# Mutating a minibinder against an Oceanicoccus hydrolase-fold protein

A phenylalanine presents its aromatic ring from a helix of the target, an alpha/beta hydrolase fold-5 domain-containing protein from Oceanicoccus. The surrounding site mixes hydrophobic side chains with charged loops, and a 65-residue minibinder lies across it. All structures and binding effects here are computed, not measured.

Target: MVAGAAFSFGWLGNELTTKTHASEEALASLASSDAVVISEQRWITFTPTSKVPKTGFIFYPCALCDARGFAPLLKEIAATGFLVVLVPMPSNFAIFDADRALEVKQTFPAIEHWVIGGHSMGGGSSAMFLHSHPDNTDGLLMWDSFTYESYNISEQSLPVLTIYGDSHHSPERPAQFEEAKQYMPPHARYQVIAGGDHFQFGHFRAEDIAHRTTATIPREQQHQQIIAHSVAFLTAIEQGTR

Starting binder: EKMTKSELKKFVKIIFKFFAGFDEEVADVLKEPKNQKVIEKAVENNKSKEDIIKVIKKILKENLK

Structure prediction before any mutation:
């Protein structure tokens, strides 16, 4: 009975404007398991069953992509003991309302540590949030993304990790990425996934990405590295290690 | 929901920057002068964020397969 809630929150509208669709495997992963309870309401919430989580990860998806394509990765992250909140945006554009994280934090007041982040435009939206609300989260975790001059966060003190792939076609990306570093805190960390590409940060339909992918490693290998680096970052935030 | 023209221009610029970096198919379509003029006209007419995104999505639907 997901259809009613999806219609209420515009998920059907996002489907009509989706260029990059979630794979069948990603959609199947939305079924709750013994390790992770999944709720699909206004947001997609991944709640671990092994412990009451102390740390939450707010995730903003890419533009024109089915947010559910991130479910396999976010579910595995949640299974290690973190609350994960996947926040689909109106009109399927992540920068539409960067302040949605405020409502998420209010919904889960027992969470002691918050990390915000996202993929691509969603990562940029998380930087917009922090620009408007300096140090409002305990960490920023970007998946193949950057910020820009208008949303400069270089003077903020929170830990930052950017996980990125080095395989790409765009001649503009290297310059954009290097330029963007000046708008990030100087202590920000940059973790490369050799051979990883932009679209393998999600679990998307092959027919939507086969002609666009530049990856030289299998999707599963890239996902394992994304999950490992993300879990390590979230763990460090929870433990107070910077 | 009502943004100034300056805020709308910034909103559009951010969209273009991400696609230019990460999705050449979308970027190539959006940078065509005819599509730029349609988007610019929508900004000058004080359209909402929703309307700007609808314009962009329509352009993409008509030009991407």
């Amino acid at each position: 009975m997901v259809a009613g809630a999806a219609f209420s929150f515009g998920w059907l509208g996002n489907e009509l404007t989706t260029k990059t669709h979630a794979s069948e495997e990603a959609l199947a992963s939305l079924a709750s398991s013994d390790a992770v309870v999944i709720s699909e309401q206004r947001w997609i919430t991944f709640t671990p069953t092994s412990k009451v989580p102390k740390t939450g990860f707010i995730f903003y998806p890419c533009a024109l992509c089915d947010a559910r394509g991130f479910a396999p990765l976010l579910k595995e992250i949640a299974a290690t003991g973190f609350l994960v909140v996947l926040v689909p945006m109106p009109s399927n554009f992540a920068i539409f309302d960067a302040d949605r994280a405020l409502e998420v934090k209010q919904t889960f007041p027992a969470i002691e540590h918050w990390v915000i982040g996202g993929h691509s435009m969603g990562g940029g939206s998380s930087a917009m949030f922090l620009h408007s609300h300096p140090d409002n989260t305990d960490g920023l975790l970007m998946w193949d993304s950057f910020t820009y001059e208008s949303y400069n966060i270089s003077e903020q003190s929170l830990p930052v990790l950017t996980i990125y792939g080095d395989s790409h076609h765009s001649p503009e990306r290297p310059a954009q990425f290097e330029e963007a570093k000046q708008y990030m805190p100087p202590h920000a960390r940059y973790q490369v996934i050799a051979g990883g590409d932009h679209f393998q940060f999600g679990h998307f339909r092959a027919e939507d990405i086969a002609h666009r992918t530049t990856a030289t490693i299998p999707r599963e290998q890239q996902h394992q590295q994304i999950i490992a680096h993300s879990v390590a970052f979230l763990t460090a935030i929870e433990q107070g290690t910077r | 929901e009502k943004m100034t023209k300056s805020e709308l221009k910034k909103f559009v610029k951010i969209i273009f920057k991400f696609f230019a970096g990460f999705d050449e198919e979308v970027a190539d379509v959006l940078k065509e002068p005819k599509n730029q003029k349609v988007i610019e006209k929508a900004v000058e007419n004080n359209k909402s964020k929703e309307d700007i995104i609808k314009v962009i999505k329509k352009i993409l639907k008509e030009n991407l397969k």

Each trial mutates the template, the best design so far. Mutations carry forward only when they improve on it.

## Trial 1

Leucine in place of the binder's Ala20 gives a poorer predicted binder. This loop alanine makes a backbone hydrogen bond to target Ser170, whereas leucine rests against target Glu172. The larger side chain may displace the loop, and it offers an acidic neighbour no polar partner.

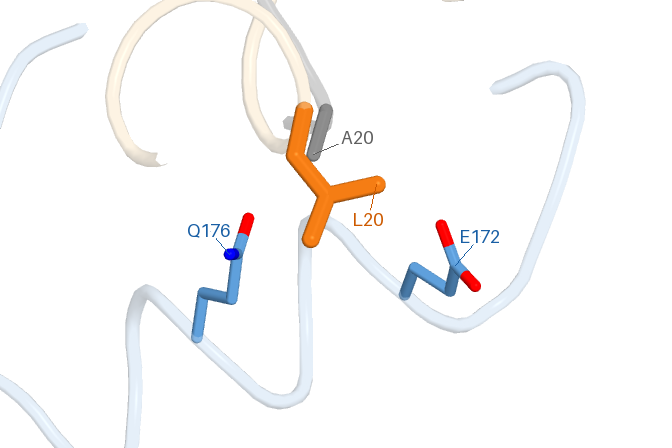
Leucine (orange) in place of Ala20 (gray), with target Glu172 and Gln176 (blue). In every panel, a dashed line is a polar contact in that particular model; a bond that most other predictions lack is treated as absent in the text.

## Trial 2

With valine in place of Phe18, histidine in place of Ala20 and valine in place of Ile53, predicted binding is weaker. In helix 1, Val18 keeps target Met121 and Tyr148 but no longer reaches Ser120, Gly124 or Phe146. His20 trades the bond to target Ser170 for hydrogen bonds to Glu172 and Gln176. In helix 4, Val53 loses target Ser91. Their separate effects are unknown.

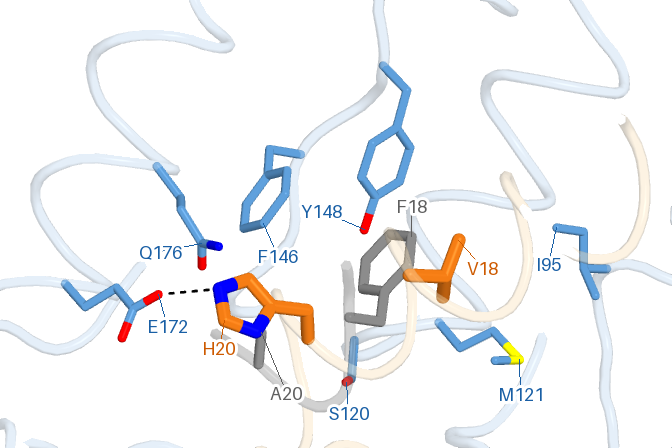
Valine in place of Phe18 and histidine in place of Ala20, with target Met121, Phe146, Tyr148, Glu172 and Gln176.

## Trial 3

Predicted affinity falls with leucine in place of Asp23. The loop aspartate forms salt bridges with target Lys19 and Arg212. Leucine instead meets target Leu64, and the binder shifts position, suggesting that the charge helps hold it in register.

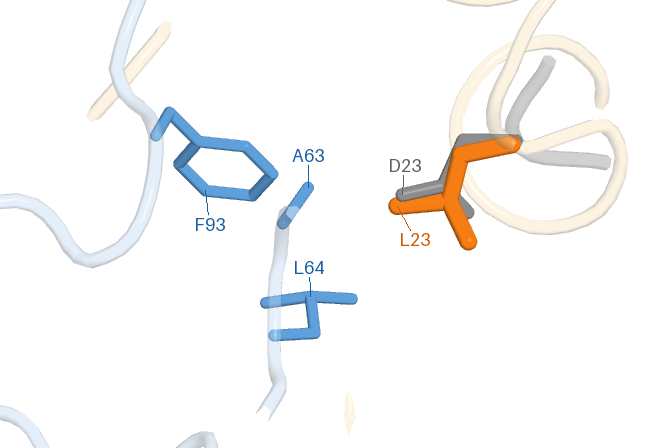
Leucine in place of Asp23 near target Ala63, Leu64 and Phe93, with the old binder overlaid on the new pose.

## Trial 4

Glutamate in place of Lys10 makes a better predicted binder. The helix 1 lysine only grazes target Ser150, while glutamate packs against it and forms a hydrogen bond. A carboxylate is a good acceptor for a serine hydroxyl, which plausibly explains the gain. Glu10 joins the template.

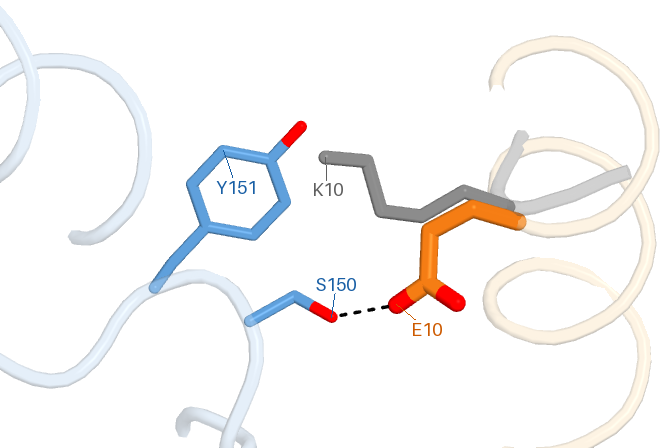
Glutamate in place of Lys10, with target Ser150 and Tyr151.

## Trial 5

Tryptophan in place of both Ile15 and Lys49 leaves predicted binding far weaker. In helix 1, Trp15 exchanges target Ile95 for Leu64, and the binder's Phe19 loses target Phe93. In helix 4, Trp49 touches target Phe93 and Phe96 but lacks the lysine's hydrogen bond to the Phe96 backbone. Crowding, the missing bond or both could be responsible.

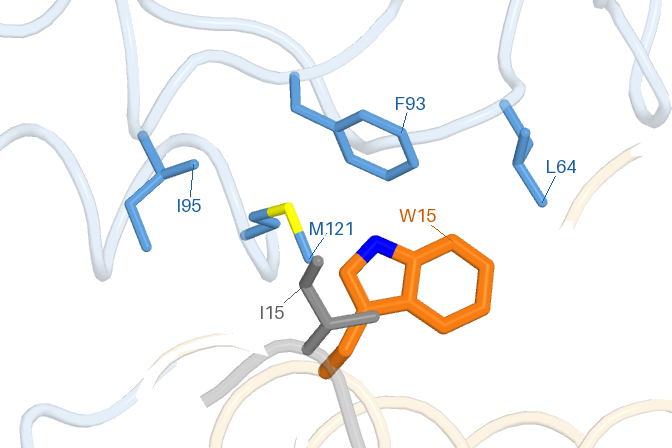
Tryptophan in place of Ile15, with target Leu64, Phe93, Ile95 and Met121.

## Trial 6

Leucine in place of Glu25 lowers predicted affinity. The helix 2 glutamate forms salt bridges with target Lys19 and Arg212 and a hydrogen bond with His211. Leucine merely lies against Arg212, and the binder's Asp23 and Val26 also lose target Lys19. This basic patch seems to favor an acid.

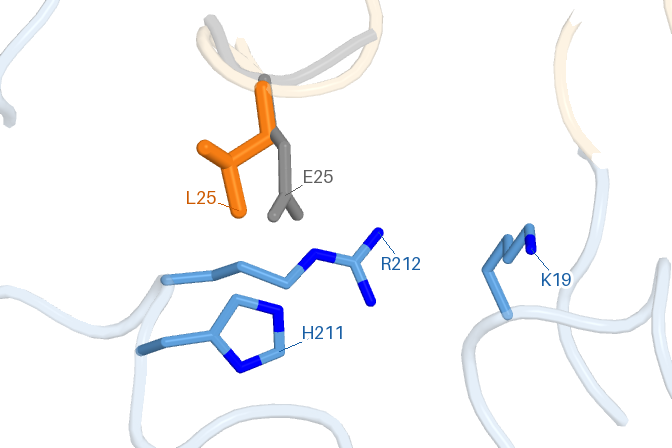
Leucine in place of Glu25, with target Lys19, His211 and Arg212.

## Trial 7

Isoleucine in place of Phe19 yields a far poorer predicted binder. The helix 1 ring lies against target Leu64, Phe93 and Met121. Isoleucine retains only Phe93, and the binder moves. A shorter, branched side chain probably cannot span this hydrophobic surface.

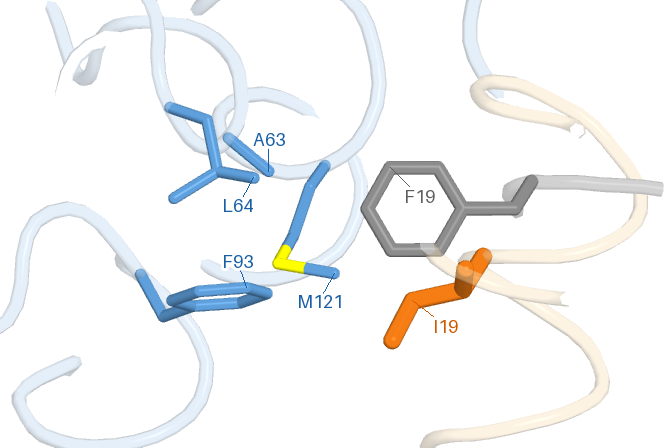
Isoleucine in place of Phe19, with target Ala63, Leu64, Phe93 and Met121.

## Trial 8

Predicted binding is weaker with leucine in place of Ile14 and tyrosine in place of Glu25. In helix 1, Leu14 keeps the same target partners, Ile95, Tyr148 and Tyr151. Tyr25 lies against target His211 and Arg212 without salt bridges, and the binder's Asp23 and Val26 again lose target Lys19. Given trial 6, the missing acid is the likelier cause.

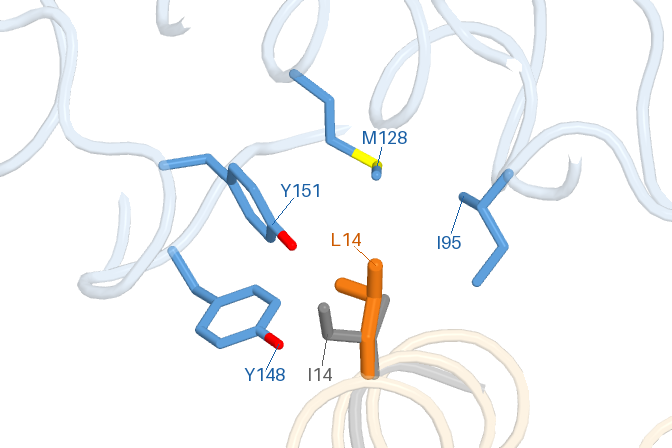
Leucine in place of Ile14, with target Ile95, Met128, Tyr148 and Tyr151.

## Trial 9

Alanine in place of Glu50 leaves predicted affinity essentially unchanged. Both side chains touch target Phe96 from helix 4, so the carboxylate appears to add little. The template keeps glutamate.

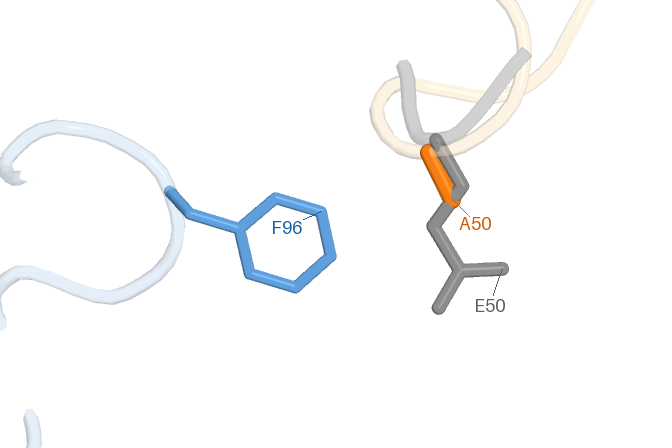
Alanine in place of Glu50, beside target Phe96.

## Trial 10

With arginine in place of Glu25, predicted affinity falls. Arginine touches target His211 but brings positive charge toward Lys19 and Arg212, where glutamate forms salt bridges. The binder's Asp23 and Val26 lose target Lys19 once more. Aliphatic, aromatic and basic replacements all fare worse, pointing to the negative charge as what matters.

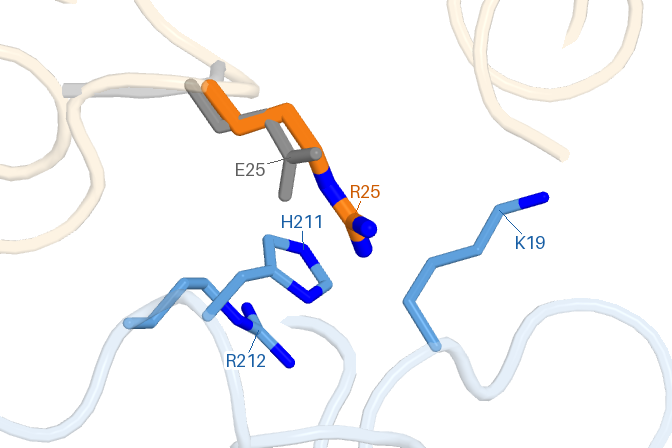
Arginine in place of Glu25, with target Lys19, His211 and Arg212.

## Trial 11

Threonine in place of Ala20 produces a poorer predicted binder. It touches target Glu172 and Gln176, but the backbone bond to Ser170 disappears, as with leucine and histidine. The binder's Lys31 also loses a salt bridge to target Glu172. The loop seems to sit best with a small residue here.

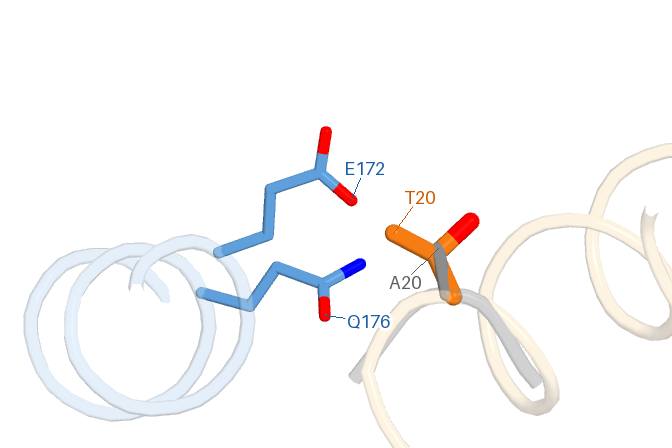
Threonine in place of Ala20, with target Glu172 and Gln176.

## Trial 12

Predicted binding is about the same with tyrosine in place of Phe22. Either ring reaches from the binder's loop to target Asp144, Ser145, Phe146, Arg173 and His198. Tyrosine adds a hydrogen bond to the Asp144 backbone, perhaps only repaying the cost of taking its hydroxyl out of water. Phe22 stays.

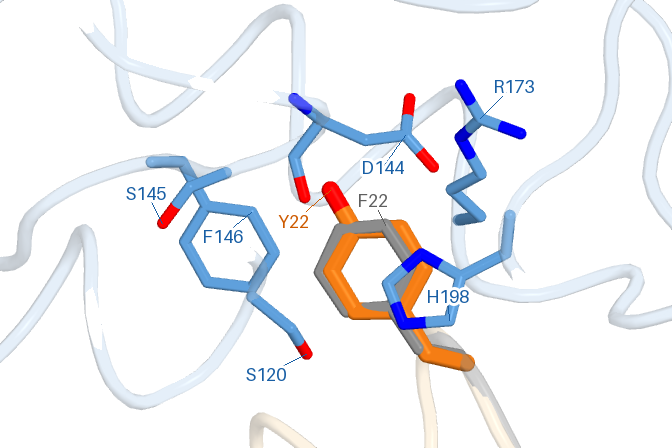
Tyrosine in place of Phe22, with target Asp144, Ser145, Phe146, Arg173 and His198.

## Trial 13

Lysine in place of Glu50 makes no appreciable difference to predicted affinity. It touches target Phe96 just as glutamate and alanine do, so this position appears indifferent to charge. The template is unchanged.

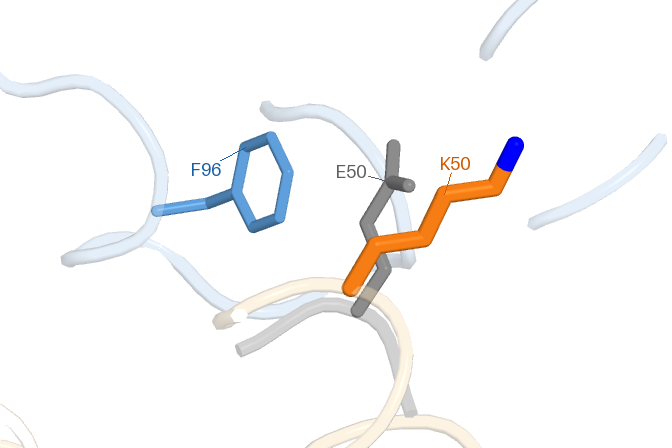
Lysine in place of Glu50, beside target Phe96.

## Trial 14

With arginine in place of Phe18, tryptophan in place of Phe22 and serine in place of Glu24, predicted binding is far weaker. In the template, both rings lie against target Phe146 and nearby residues, while Glu24 in helix 2 only brushes target His169, Ser170 and Pro171. The mutant cannot be placed reliably, so its contacts are unknown. A buried charge at 18 or excess bulk at 22 might be the cause.

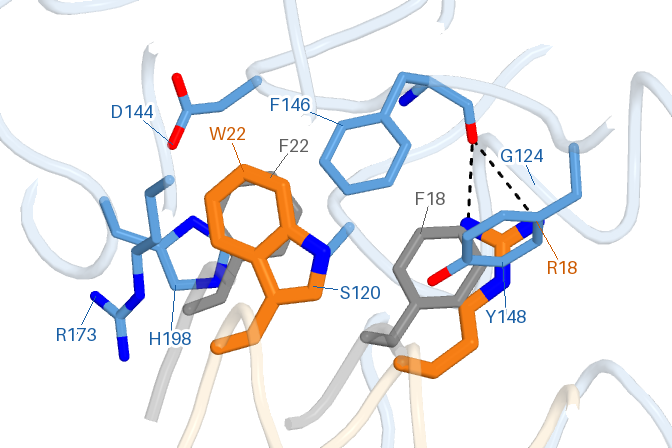
Tryptophan in place of Phe22 and arginine in place of Phe18, with target Ser120, Phe146, Tyr148, Arg173 and His198.

## Trial 15

Predicted affinity rises with alanine in place of Phe11 and histidine in place of Lys57. In helix 1, Ala11 keeps target Ile95 and adds Phe96. In helix 4, His57 preserves the packing on target Thr17, Ser91 and Phe93 and the bond to the Ser91 backbone, but drops the hydrogen bond to Thr17. The binder's Met3 and Ile15 now reach target Phe96, and its Ile56 reaches Phe93. Removing the ring at 11 may let the helices settle around Phe96, though neither mutation is tested alone. Both enter the template.

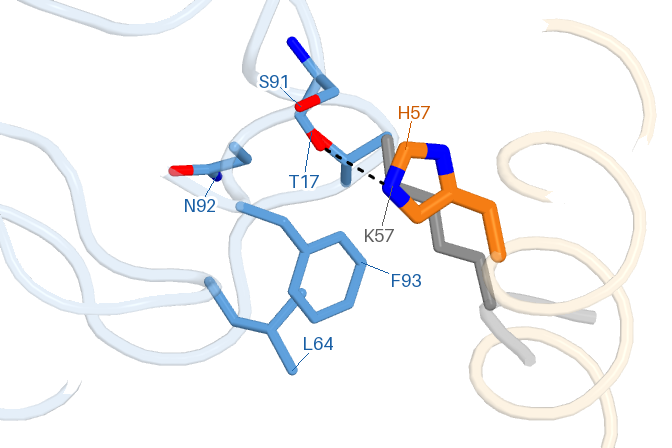
Histidine in place of Lys57, with target Thr17, Ser91 and Phe93.

## Trial 16

Leucine in place of Asp23 together with methionine in place of Ile56 gives a far poorer predicted binder. Leu23 gives up the salt bridges to target Lys19 and Arg212 for contact with Phe199, while Met56 moves from target Phe93 to Phe96. The binder's Lys17 and Ala20 lose their backbone bonds to target Gln176 and Ser170. Trial 3 implicates the lost aspartate, but methionine's share is unknown.

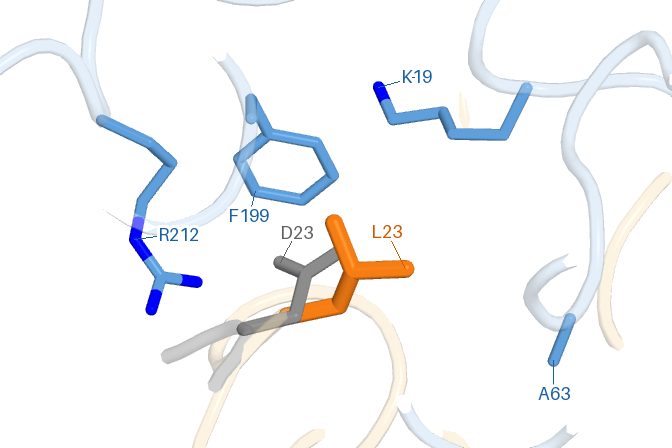
Leucine in place of Asp23, with target Lys19, Phe199 and Arg212.

## Trial 17

Predicted binding is stronger with asparagine in place of Phe18, alanine in place of Ile53 and aspartate in place of Lys61. Of the ring's target partners, Asn18 keeps only Met121. Ala53 retains target Phe96 but loses Ser91. In helix 4, Asp61 skims target Thr17, where lysine has no steady contact.

Elsewhere, the binder's Glu10, Phe22 and Val26 gain target Tyr151, Phe199 and Leu64, respectively. Phe22 also leaves target Asp144 and Phe146, and Ala20 loses its bond to Ser170. These contacts do not clearly explain the gain or single out a mutation. All three are kept.

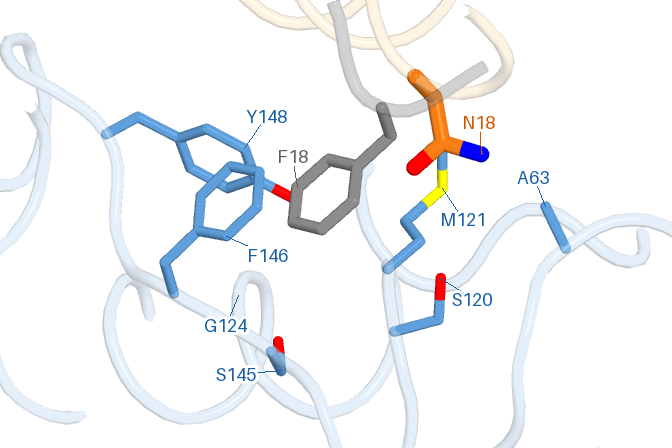
Asparagine in place of Phe18, with target Ser120, Met121, Phe146 and Tyr148.

## The final design

The best design comes from trial 17 and carries Glu10, Ala11, Asn18, Ala53, His57 and Asp61. It is a far better predicted binder than the starting design, and its interface is modelled with confidence.

Final binder: EKMTKSELKEAVKIIFKNFAGFDEEVADVLKEPKNQKVIEKAVENNKSKEDIAKVIHKILDENLK

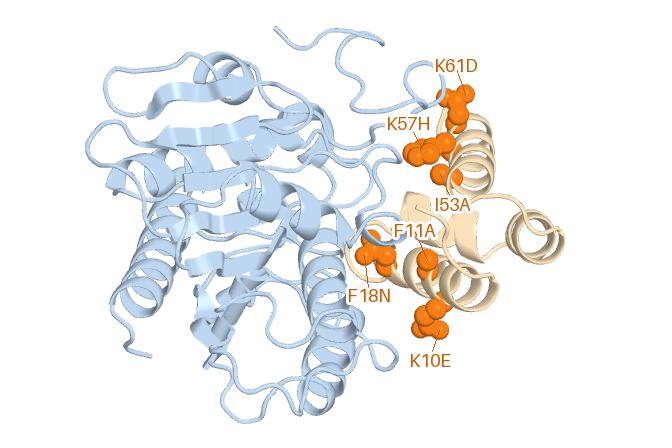
The final complex, with the target pale blue, the binder pale orange and the side chains that differ from the start as orange spheres.

## What this target wants

The predictions favor hydrophobic cover for target Leu64, Phe93, Ile95 and Phe96. The binder's Phe19 appears central, supported by Ile14, Ile15 and Ile56, while Lys49 bonds to the target's Phe96 backbone and pairs with Asp97. Near target His198, binder position 22 accepts phenylalanine or tyrosine.

They also favor acids at binder positions 23 and 25, facing target Lys19 and Arg212, and glutamate at 10 for target Ser150. Alanine is preferred at 20, and position 50 is permissive. Ala11, Asn18, Ala53, His57 and Asp61 are supported only in combination, but they show that smaller side chains can suit parts of this site.

The changes to avoid are removing the acid at 23 or 25, replacing the ring at 19 with isoleucine, and enlarging residue 20. The predictions also strongly disfavor paired tryptophans at 15 and 49, and the combination of Arg18, Trp22 and Ser24.